The target is a copper(I)-binding protein from Thermomonas.

Target sequence: MDKSNGSKTWAGMGRLAAGGLALALALPALAGGKPAVQVQEAWMRATPPGAKVAGGFMTLVNPTAQDDRLLRVDSPEAARVELHETRSEGGVMRMRALPDGLVVPAHGQVQLKPGSYHLMFIQPRRALEAEMQVPATLVFERAGAVPVTFQVRALGAR

Starting minibinder sequence: MEEEELDRDDAYELIFFVEFQLDNGEFSKEDFLDEYRYLVRLFAKYGNPEIEYLLAKLYNRYEALQ

Predicted structure:
């Protein structure tokens, strides 16, 4: 009779190791007592030859009952990071800085993607190539500092 | 693994990033030409007249700054 099948493997390994990962995106663990904005699918575009800036993208999910605001992004791999928006104004596409940050609505999300909100990594320390990882810290008004790793994708990827 | 294609939003992003560099950064003639030539080659395979127009405008902007 396989009693080890039902009690030990079921309780010990499958729930504790993997279950915590599954809940982190939908119901963040609030071990510190502070609600957290979650970062999904953080990626950067590889830099073209000669480029001195790189684009960064992600989805920000706010499961909390209060609006939050991304105030700034810091990375040791760039001189600075700026928040920008591309939008149509009078039928003309324009890019503008967001010096007051980016609101992440209560119980909502905001997507940073090409043609919309995005990060500009100014003066990357080196050319960015596919498969590289770029560490950064997002600083939110309510959630505080949230570490994130951006995955660099080939220039034609999304 | 699906094949990825660049679209209009990708082109605007890449071109606006070059414009940002022209306006705000240390962006030598050689750096601009390297990036510009790469973008021209990258988008040539799509044959999109709007993108080709934007690339031509970008080059004219660069020349005006020289």
């Amino acid at each position: 009779m396989d009693k080890s099948n039902g009690s030990k493997t079921w309780a010990g390994m499958g729930r504790l190791a993997a279950g915590g990962l599954a809940l982190a995106l939908a119901l963040p663990a609030l071990a510190g007592g502070k609600p957290a904005v979650q970062v999904q699918e953080a990626w950067m575009r590889a830099t073209p030859p000669g480029a001195k800036v790189a684009g960064g993208f992600m989805t920000l999910v706010n499961p909390t009952a209060q609006d939050d605001r991304l105030l700034r992004v810091d990375s040791p791999e760039a001189a600075r990071v700026e928040l920008h928006e591309t939008r149509s104004e009078g039928g003309v596409m324009r890019m503008r800085a967001l010096p007051d940050g980016l609101v992440v609505p209560a119980h909502g999300q905001v997507q940073l993607k090409p043609g919309s909100y995005h990060l500009m990594f100014i003066q990357p320390r080196r050319a960015l190539e596919a498969e590289m990882q770029v560490p950064a810290t997002l600083v939110f008004e309510r959630a505080g500092a949230v570490p994130v790793t951006f995955q660099v994708r080939a220039l034609g990827a999304r | 693994m699906e094949e990825e294609e660049l679209d209009r939003d990708d082109a605007y992003e890449l071109i606006f990033f070059v414009e940002f560099q022209l306006d705000n950064g240390e962006f030598s003639k050689e750096d601009f030409l390297d990036e510009y030539r790469y973008l021209v080659r990258l988008f040539a395979k799509y044959g999109n007249p709007e993108i080709e127009y934007l690339l031509a405008k970008l080059y004219n902007r660069y020349e005006a700054l020289q």

Every structure and effect on binding described here comes from computation, with no experiment behind it.

## Mutant 1

Arg8→Leu and Phe16→Lys alter helix 1 of the starting binder, the first baseline. Arg8 grazes target Met93, while Phe16 rests against target Thr86, Met93, Arg94 and Met95. After these changes, predicted affinity is far lower, and both are dropped. No reliable bound structure emerges. A charged lysine may suit the methionine-rich patch poorly, though neither change is isolated.

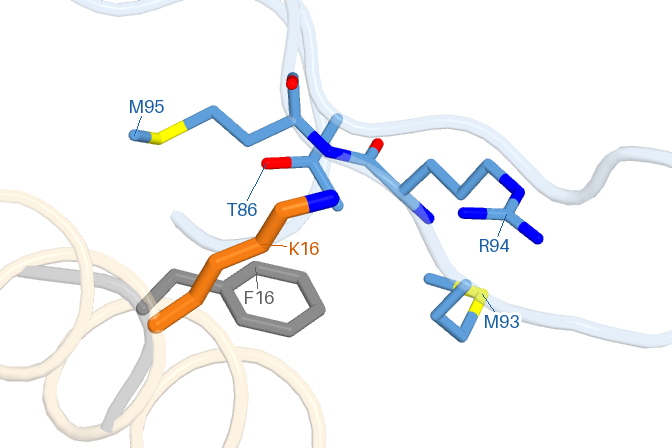
Phe16→Lys is overlaid on the baseline pose near target Thr86, Met93, Arg94 and Met95, with the old side chain gray, the new one orange and target residues blue. In every panel, a dashed line is a polar contact in that particular model; the text follows the consensus of the predictions, so the two can differ.

## Mutant 2

The changes are Glu4→Leu and Gln21→Ser. Glu4, in the binder's opening loop, brushes target Gly156; Gln21, in helix 1, hydrogen-bonds to the backbone of target Lys52 and Val53. With both installed, the binder is predicted to be far inferior, so the baseline stays. Its placement is uncertain. Serine may be too short to reach that backbone.

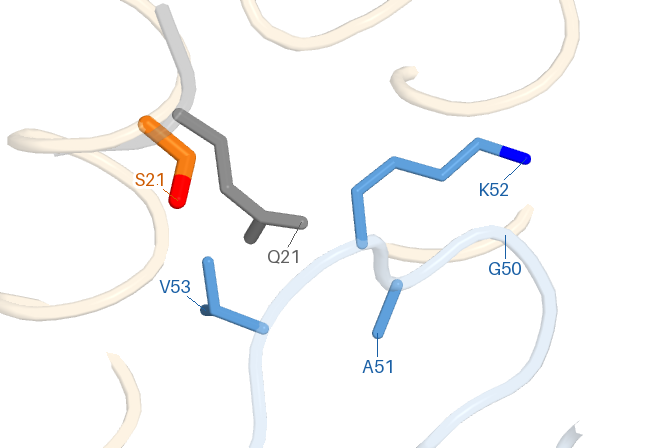
Gln21→Ser is overlaid on the baseline pose beside target Gly50 through Val53.

## Mutant 3

Leu14→Phe enlarges a helix 1 residue lying against target Arg45 and Leu155. The change makes predicted binding much weaker and is not kept. The model cannot settle on a complex; perhaps the rigid ring fits badly among its present neighbours.

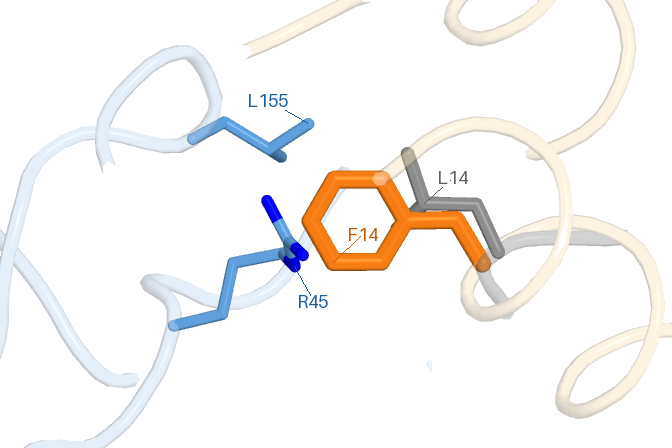
Leu14→Phe is overlaid on the baseline pose near target Arg45 and Leu155.

## Mutant 4

Asp7→Pro and Asp31→Thr replace two binder acids. Asp7, in the opening loop, forms a salt bridge with target Arg158; Asp31, in helix 2, forms one with target Lys52 and touches target Gly50. Against the baseline, this mutant is predicted to bind much more weakly and is discarded. No trustworthy pose results. Lost charge pairing or proline's constrained backbone could be responsible.

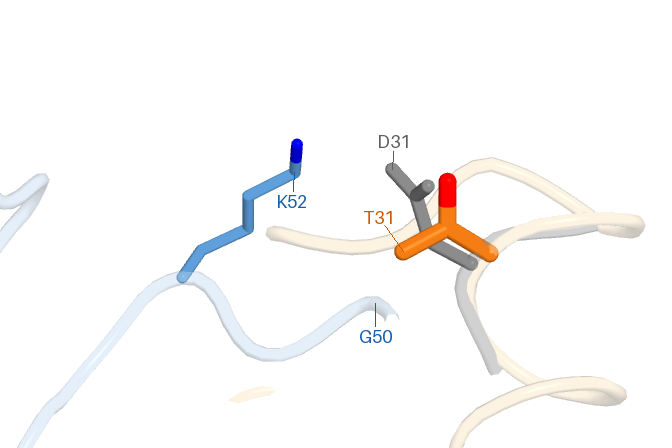
Asp31→Thr is overlaid on the baseline pose beside target Gly50 and Lys52.

## Mutant 5

Glu13→Gln and Phe16→Met both fall in binder helix 1. Glu13 pairs with target Arg45 and touches target Phe57, while Phe16 covers the target's Met93–Met95 patch. With these changes, the binder likely ranks far below the baseline, which stands. The docking is unresolved. Glutamine keeps glutamate's shape but lacks its charge, a plausible cost, though the methionine may also contribute.

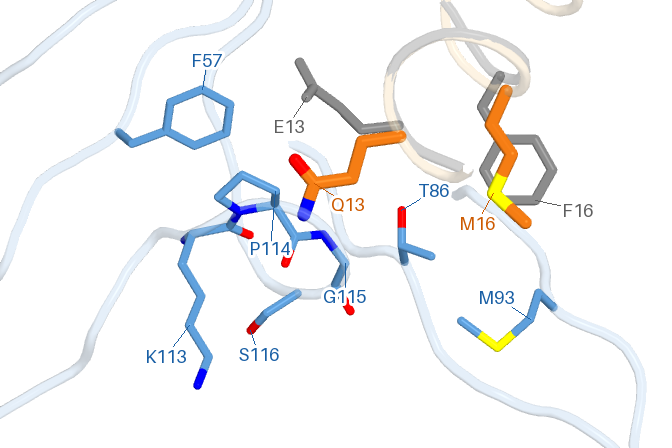
Glu13→Gln and Phe16→Met are overlaid on the baseline pose near target Phe57, Thr86, Met93 and Pro114.

## Mutant 6

This mutant combines Tyr12→Lys, Phe16→Asn and Asp34→Ile. The two helix 1 rings share target Met93, and Asp34 in helix 2 meets target Pro49. The main point is that the trio sharply weakens the predicted interaction, so it is set aside. No dependable complex is found. Removing both rings at once may leave the target's methionines poorly covered.

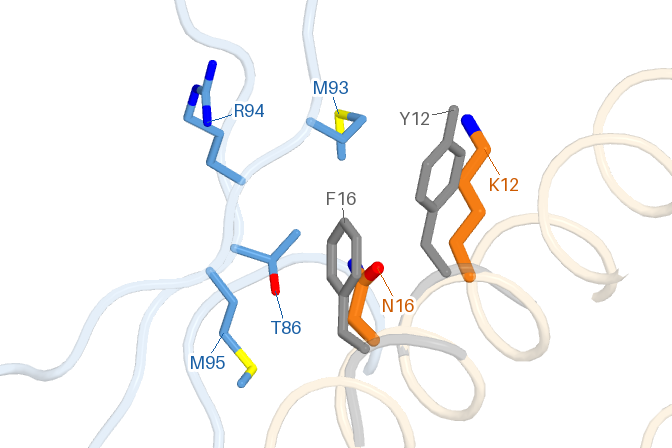
Tyr12→Lys and Phe16→Asn are overlaid on the baseline pose near target Thr86, Met93, Arg94 and Met95.

## Mutant 7

Glu13→Trp replaces the binder acid that pairs with target Arg45 and touches target Phe57. After this change, computed affinity is far lower, and Glu13 stays. The binder has no clear position on the target. Like glutamine, tryptophan cannot form the salt bridge, which suggests the charge matters.

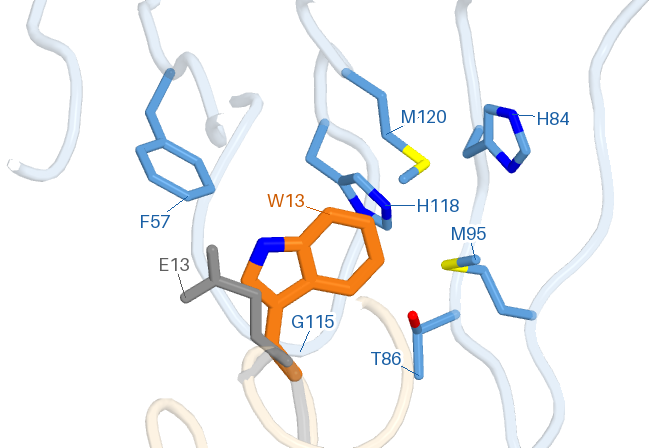
Glu13→Trp is overlaid on the baseline pose near target Phe57, His84, His118 and Met120.

## Mutant 8

The changes are Phe17→Asn, Phe27→Leu and Asp34→His. Binder Phe17, in helix 1, nestles among target Val53, Ala54, Gly55, Met95, His118 and Met120. The binder's loop residue Phe27 skims target Gly50 and Lys52, and its Asp34 meets target Pro49. With all three installed, the binder is expected to be far inferior, and none is kept. The pose is indeterminate. A small polar asparagine probably cannot fill Phe17's largely nonpolar pocket.

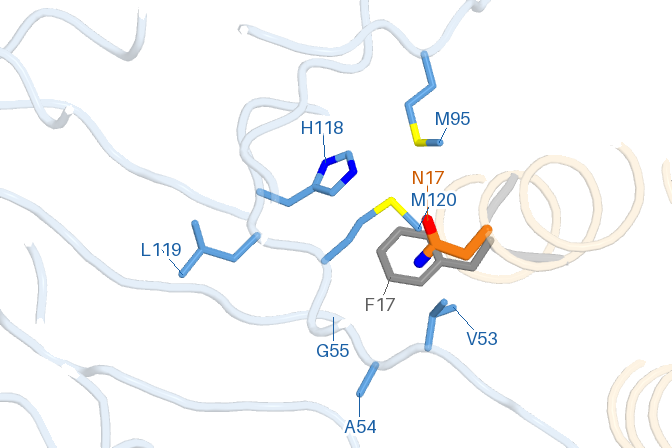
Phe17→Asn is overlaid on the baseline pose near target Val53, Gly55, Met95, His118 and Met120.

## Mutant 9

Glu35→Asp shortens a helix 2 residue that touches target Pro48 and Ala51 and makes a backbone-to-backbone hydrogen bond with target Pro49. This makes modelled binding much weaker, so Glu35 remains. No credible complex forms. Since the charge is preserved, side-chain reach or aspartate's lower helix preference may be the cause.

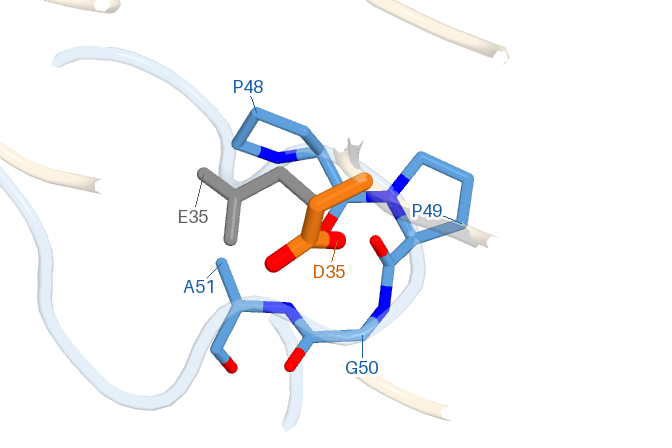
Glu35→Asp is overlaid on the baseline pose beside target Pro48 through Ala51.

## Mutant 10

Asp31→Leu puts a hydrophobic side chain where the binder meets target Gly50 and pairs with target Lys52. Compared with the baseline, the mutant is predicted to bind far more weakly and is dropped. Its bound arrangement is unclear. Leucine may be too bulky or greasy for this spot against the target's loop.

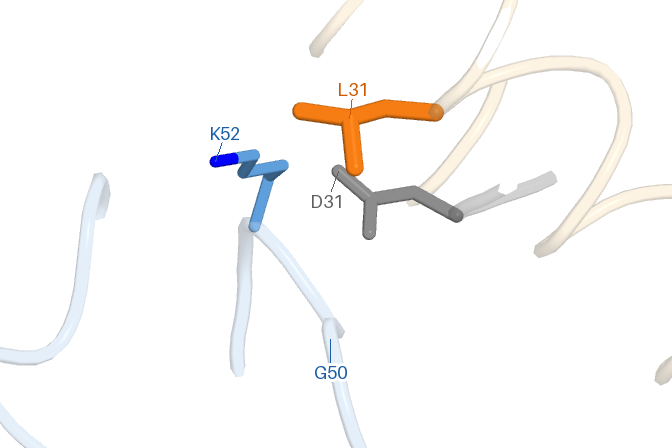
Asp31→Leu is shown beside target Gly50 and Lys52.

## Mutant 11

Asp7→Glu lengthens the binder loop residue that pairs with target Arg158. With it, the binder likely ranks far below the baseline, so Asp7 is retained. The model gives no firm placement. Charge alone evidently does not suffice; aspartate's particular geometry may matter here.

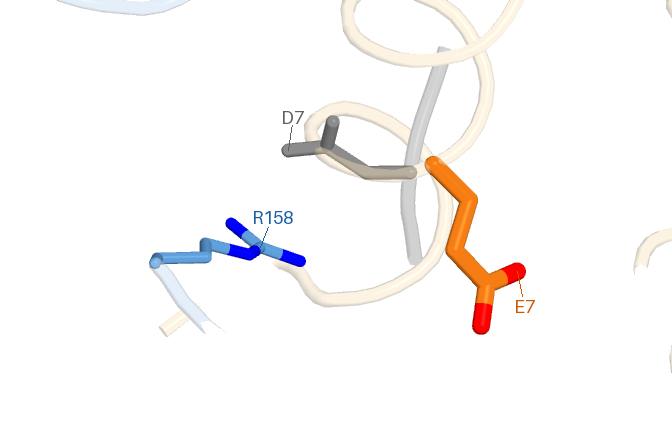
Asp7→Glu is overlaid on the baseline pose near target Arg158.

## Mutant 12

Glu50→Lys reverses a charge in binder helix 3, at a position with no persistent contact to the target. The change greatly strengthens the predicted interaction, and this mutant becomes the baseline. Lys50 also stays clear of the target, so contacts do not explain the gain. Easing repulsion within this acid-rich binder is one possibility.

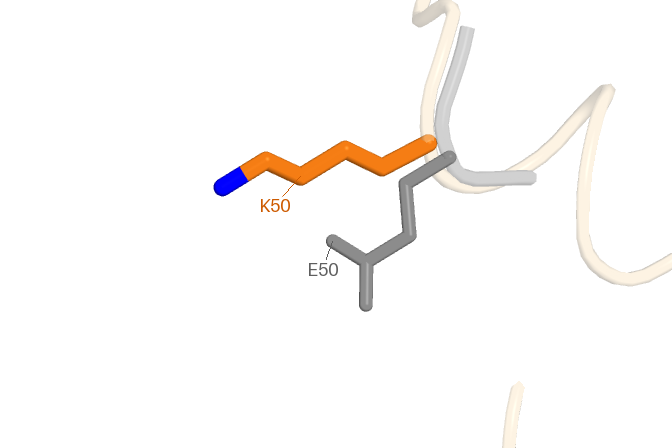
Glu50→Lys is shown with no target residue near enough to draw.

## Mutant 13

Leu6→Gln, Leu14→Ser and Asp34→Leu alter binder residues touching target Gly156, Arg45 and Pro49, respectively. After these changes, predicted affinity is far lower, and the Lys50 baseline stands. No convincing pose appears. Turning both leucines polar may strip nonpolar contact from this end of the interface, although Leu34 could share the blame.

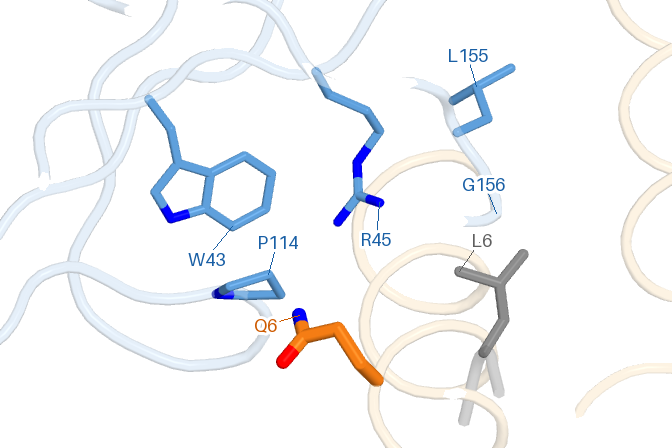
Leu6→Gln is overlaid on the baseline pose near target Trp43, Arg45, Leu155 and Gly156.

## Mutant 14

Glu35→Leu removes the charge from the binder residue lying along target Pro48, Pro49 and Ala51. With leucine installed, the binder is predicted to be far inferior, and the change is dropped. Leu35 keeps those contacts, including the backbone hydrogen bond, and adds target Gly50. Binder Gln21 gains target Ala51, while binder Asp31 loses its close packing with target Lys52. These small shifts do not explain so large a decline.

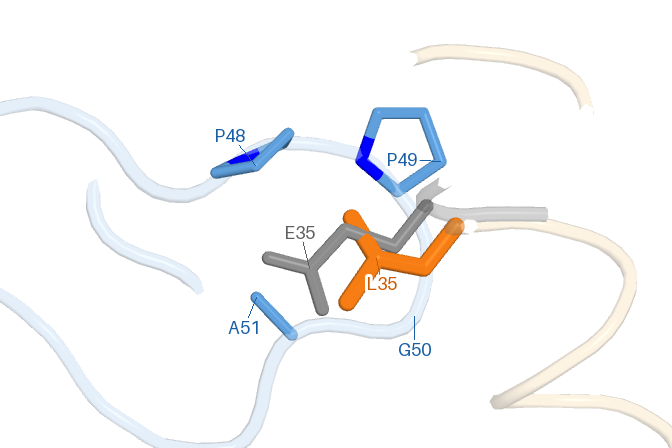
Glu35→Leu is shown beside target Pro48 through Ala51.

## Mutant 15

The binder receives Glu13→Leu, Leu14→Asn and Glu35→Arg. Glu13 and Leu14 both engage target Arg45, and Glu35 lines the target's Pro48–Ala51 loop. Together the changes make predicted binding much weaker, and none is carried forward. The complex is poorly defined. Either glutamate's loss might suffice, as each has already proved sensitive alone.

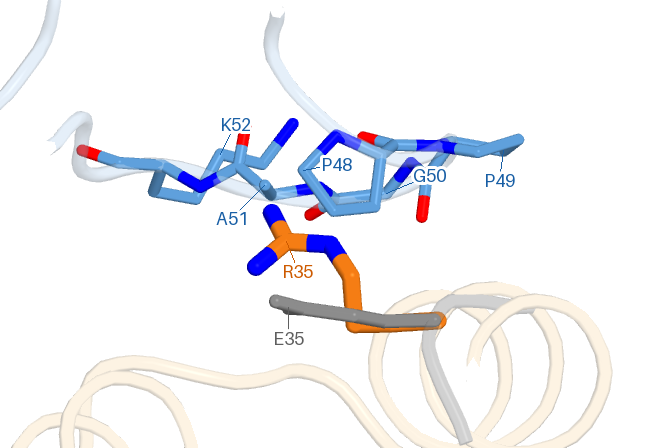
Glu35→Arg is overlaid on the baseline pose beside target Pro48 through Lys52.

## Mutant 16

The changes are Glu26→Leu and Asp31→Ser. Glu26, in the loop after binder helix 1, lightly contacts target Lys52 and Gln123; Asp31 touches target Gly50 and pairs with target Lys52. Against the baseline, this mutant is predicted to bind tighter, and both changes are adopted. Leu26 settles against target Gln123, and Ser31 keeps only target Gly50, so the salt bridge is dispensable here. Serine may fit where branched threonine and leucine do not, or Leu26 may supply the gain.

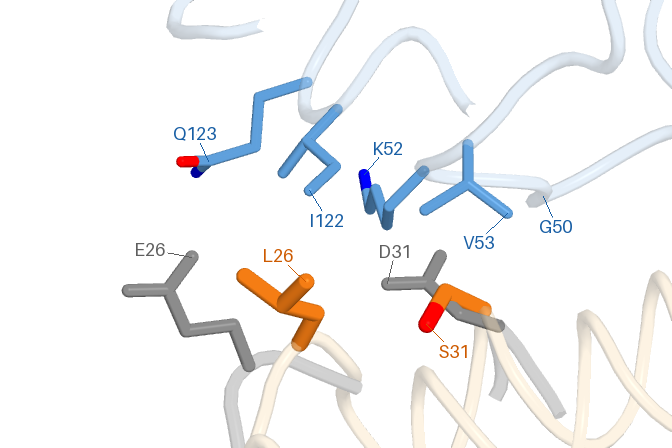
Glu26→Leu and Asp31→Ser are shown near target Gly50, Lys52, Ile122 and Gln123.

## Mutant 17

This mutant carries Phe17→Val, Glu35→Val and Leu42→Met. Binder Phe17 fills the pocket between target Val53 and Met120, Glu35 follows the target's proline loop, and Leu42 in helix 2 just reaches target Leu155. With these changes, the binder likely ranks far below the baseline, which is unchanged.

Val17 retains only target Val53. Val35 touches target Gly50 and Ala51 but loses the backbone hydrogen bond, and binder Asp34 leaves target Pro49. The emptied pocket and loosened loop probably outweigh gains elsewhere, including Met42's firmer contact with target Leu155.

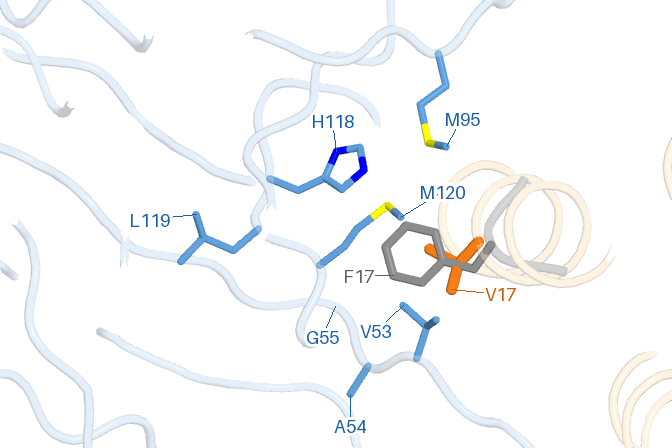
Phe17→Val is shown near target Val53, Gly55, Met95, His118 and Met120.

## Mutant 18

The changes are Asp9→Glu, Phe16→Thr and Leu42→Glu. Binder Asp9, in helix 1, touches target Gly115; Phe16 covers target Thr86, Met93 and Met95; Leu42 grazes target Leu155. The combination leaves the predicted interaction about the same, and the baseline is kept.

Neither new glutamate holds a lasting target contact, and Thr16 keeps only target Met95. Binder Leu26 gains target Ile122, binder Glu13 trades target Phe57 for Pro114, and binder Phe17 loses target Ala54. The ring at binder position 16 thus appears dispensable in this setting, which cautions against blaming its loss alone for earlier declines.

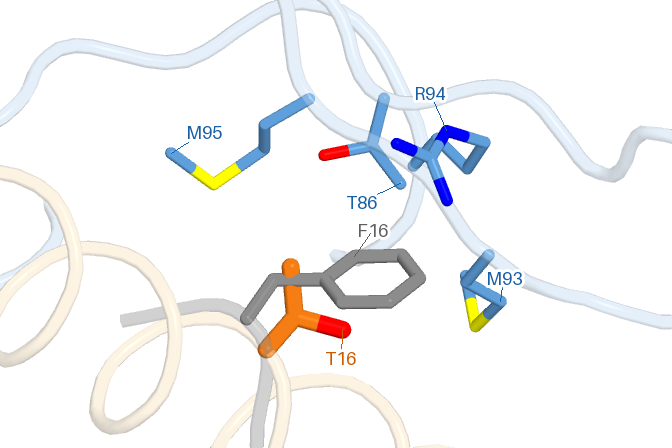
Phe16→Thr is shown near target Thr86, Met93, Arg94 and Met95.

## Mutant 19

This mutant combines Asp10→Ile, Leu14→Phe and Tyr38→Phe. In binder helix 1, Asp10 forms salt bridges with target Arg45 and Arg158, and Leu14 now touches target Leu155. Tyr38, in helix 2, lies against target Pro48, Pro49 and Leu155. After these changes, predicted affinity is higher, and all three are kept.

Ile10 gives up the salt bridges but rests against both target arginines and Gly156. Phe14 spans target Arg45, Pro48 and Leu155, and Phe38 preserves the tyrosine's contacts. Binder Glu13 nestles closer to target Arg45 while leaving target Phe57. A more continuous nonpolar surface may explain the gain. Leu14→Phe alone fared badly in the starting binder, so its effect seems to depend on the surrounding sequence.

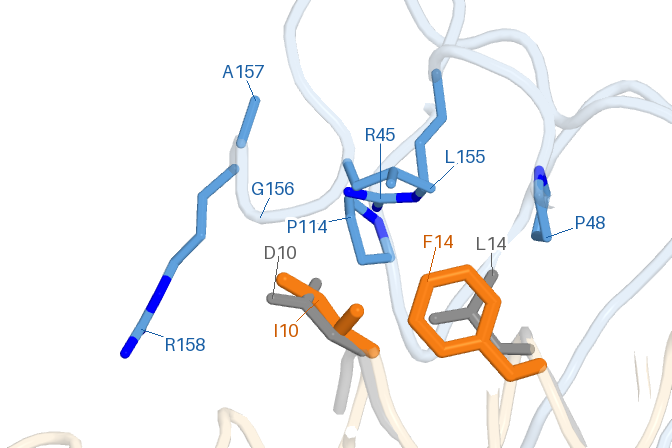
Asp10→Ile and Leu14→Phe are shown near target Arg45, Pro48, Leu155 and Arg158.

## The resulting design

Mutant 19 is the best overall, carrying Asp10→Ile, Leu14→Phe, Glu26→Leu, Asp31→Ser, Tyr38→Phe and Glu50→Lys. It is predicted to bind far better than the start, with a confidently modelled interface.

Final sequence: MEEEELDRDIAYEFIFFVEFQLDNGLFSKESFLDEYRFLVRLFAKYGNPKIEYLLAKLYNRYEALQ

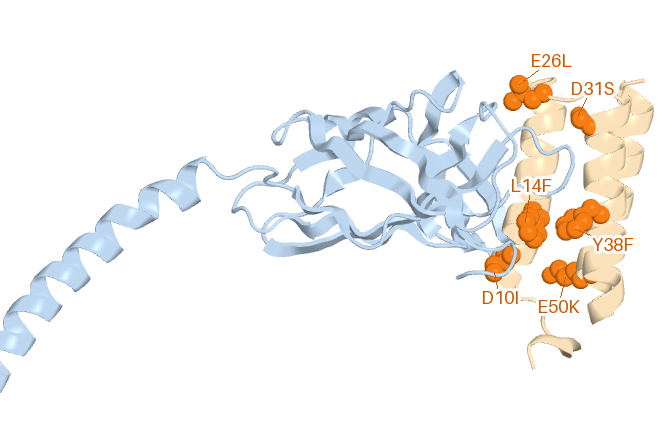
The whole final complex shows the target in pale blue, the binder in pale orange and side chains differing from the start as orange spheres.

## What the target wants

The predictions favor a binder whose first helix presents large nonpolar side chains: Phe17 in the pocket lined by target Val53, Gly55, Met95, His118 and Met120, with Phe20, never varied, beside it against target His84 and Ile122. Binder Glu13 supplies an acid for target Arg45, and binder Gln21 a hydrogen bond to the target's Lys52 backbone.

Around target Arg45, Pro48 and Leu155, the predictions favor binder Ile10, Phe14 and Phe38 as a set. Along the target's Pro48–Lys52 loop, they favor glutamate at binder position 35 and a small serine at 31, the latter accompanied by Leu26 against target Gln123. Binder Lys50 helps from outside the interface.

The predictions argue against shrinking binder Phe17, removing Glu13's charge, placing leucine at 31, or replacing Glu35 or Asp7 even with the other acid. Much of this evidence comes from combined changes, so each preference may depend on its neighbours.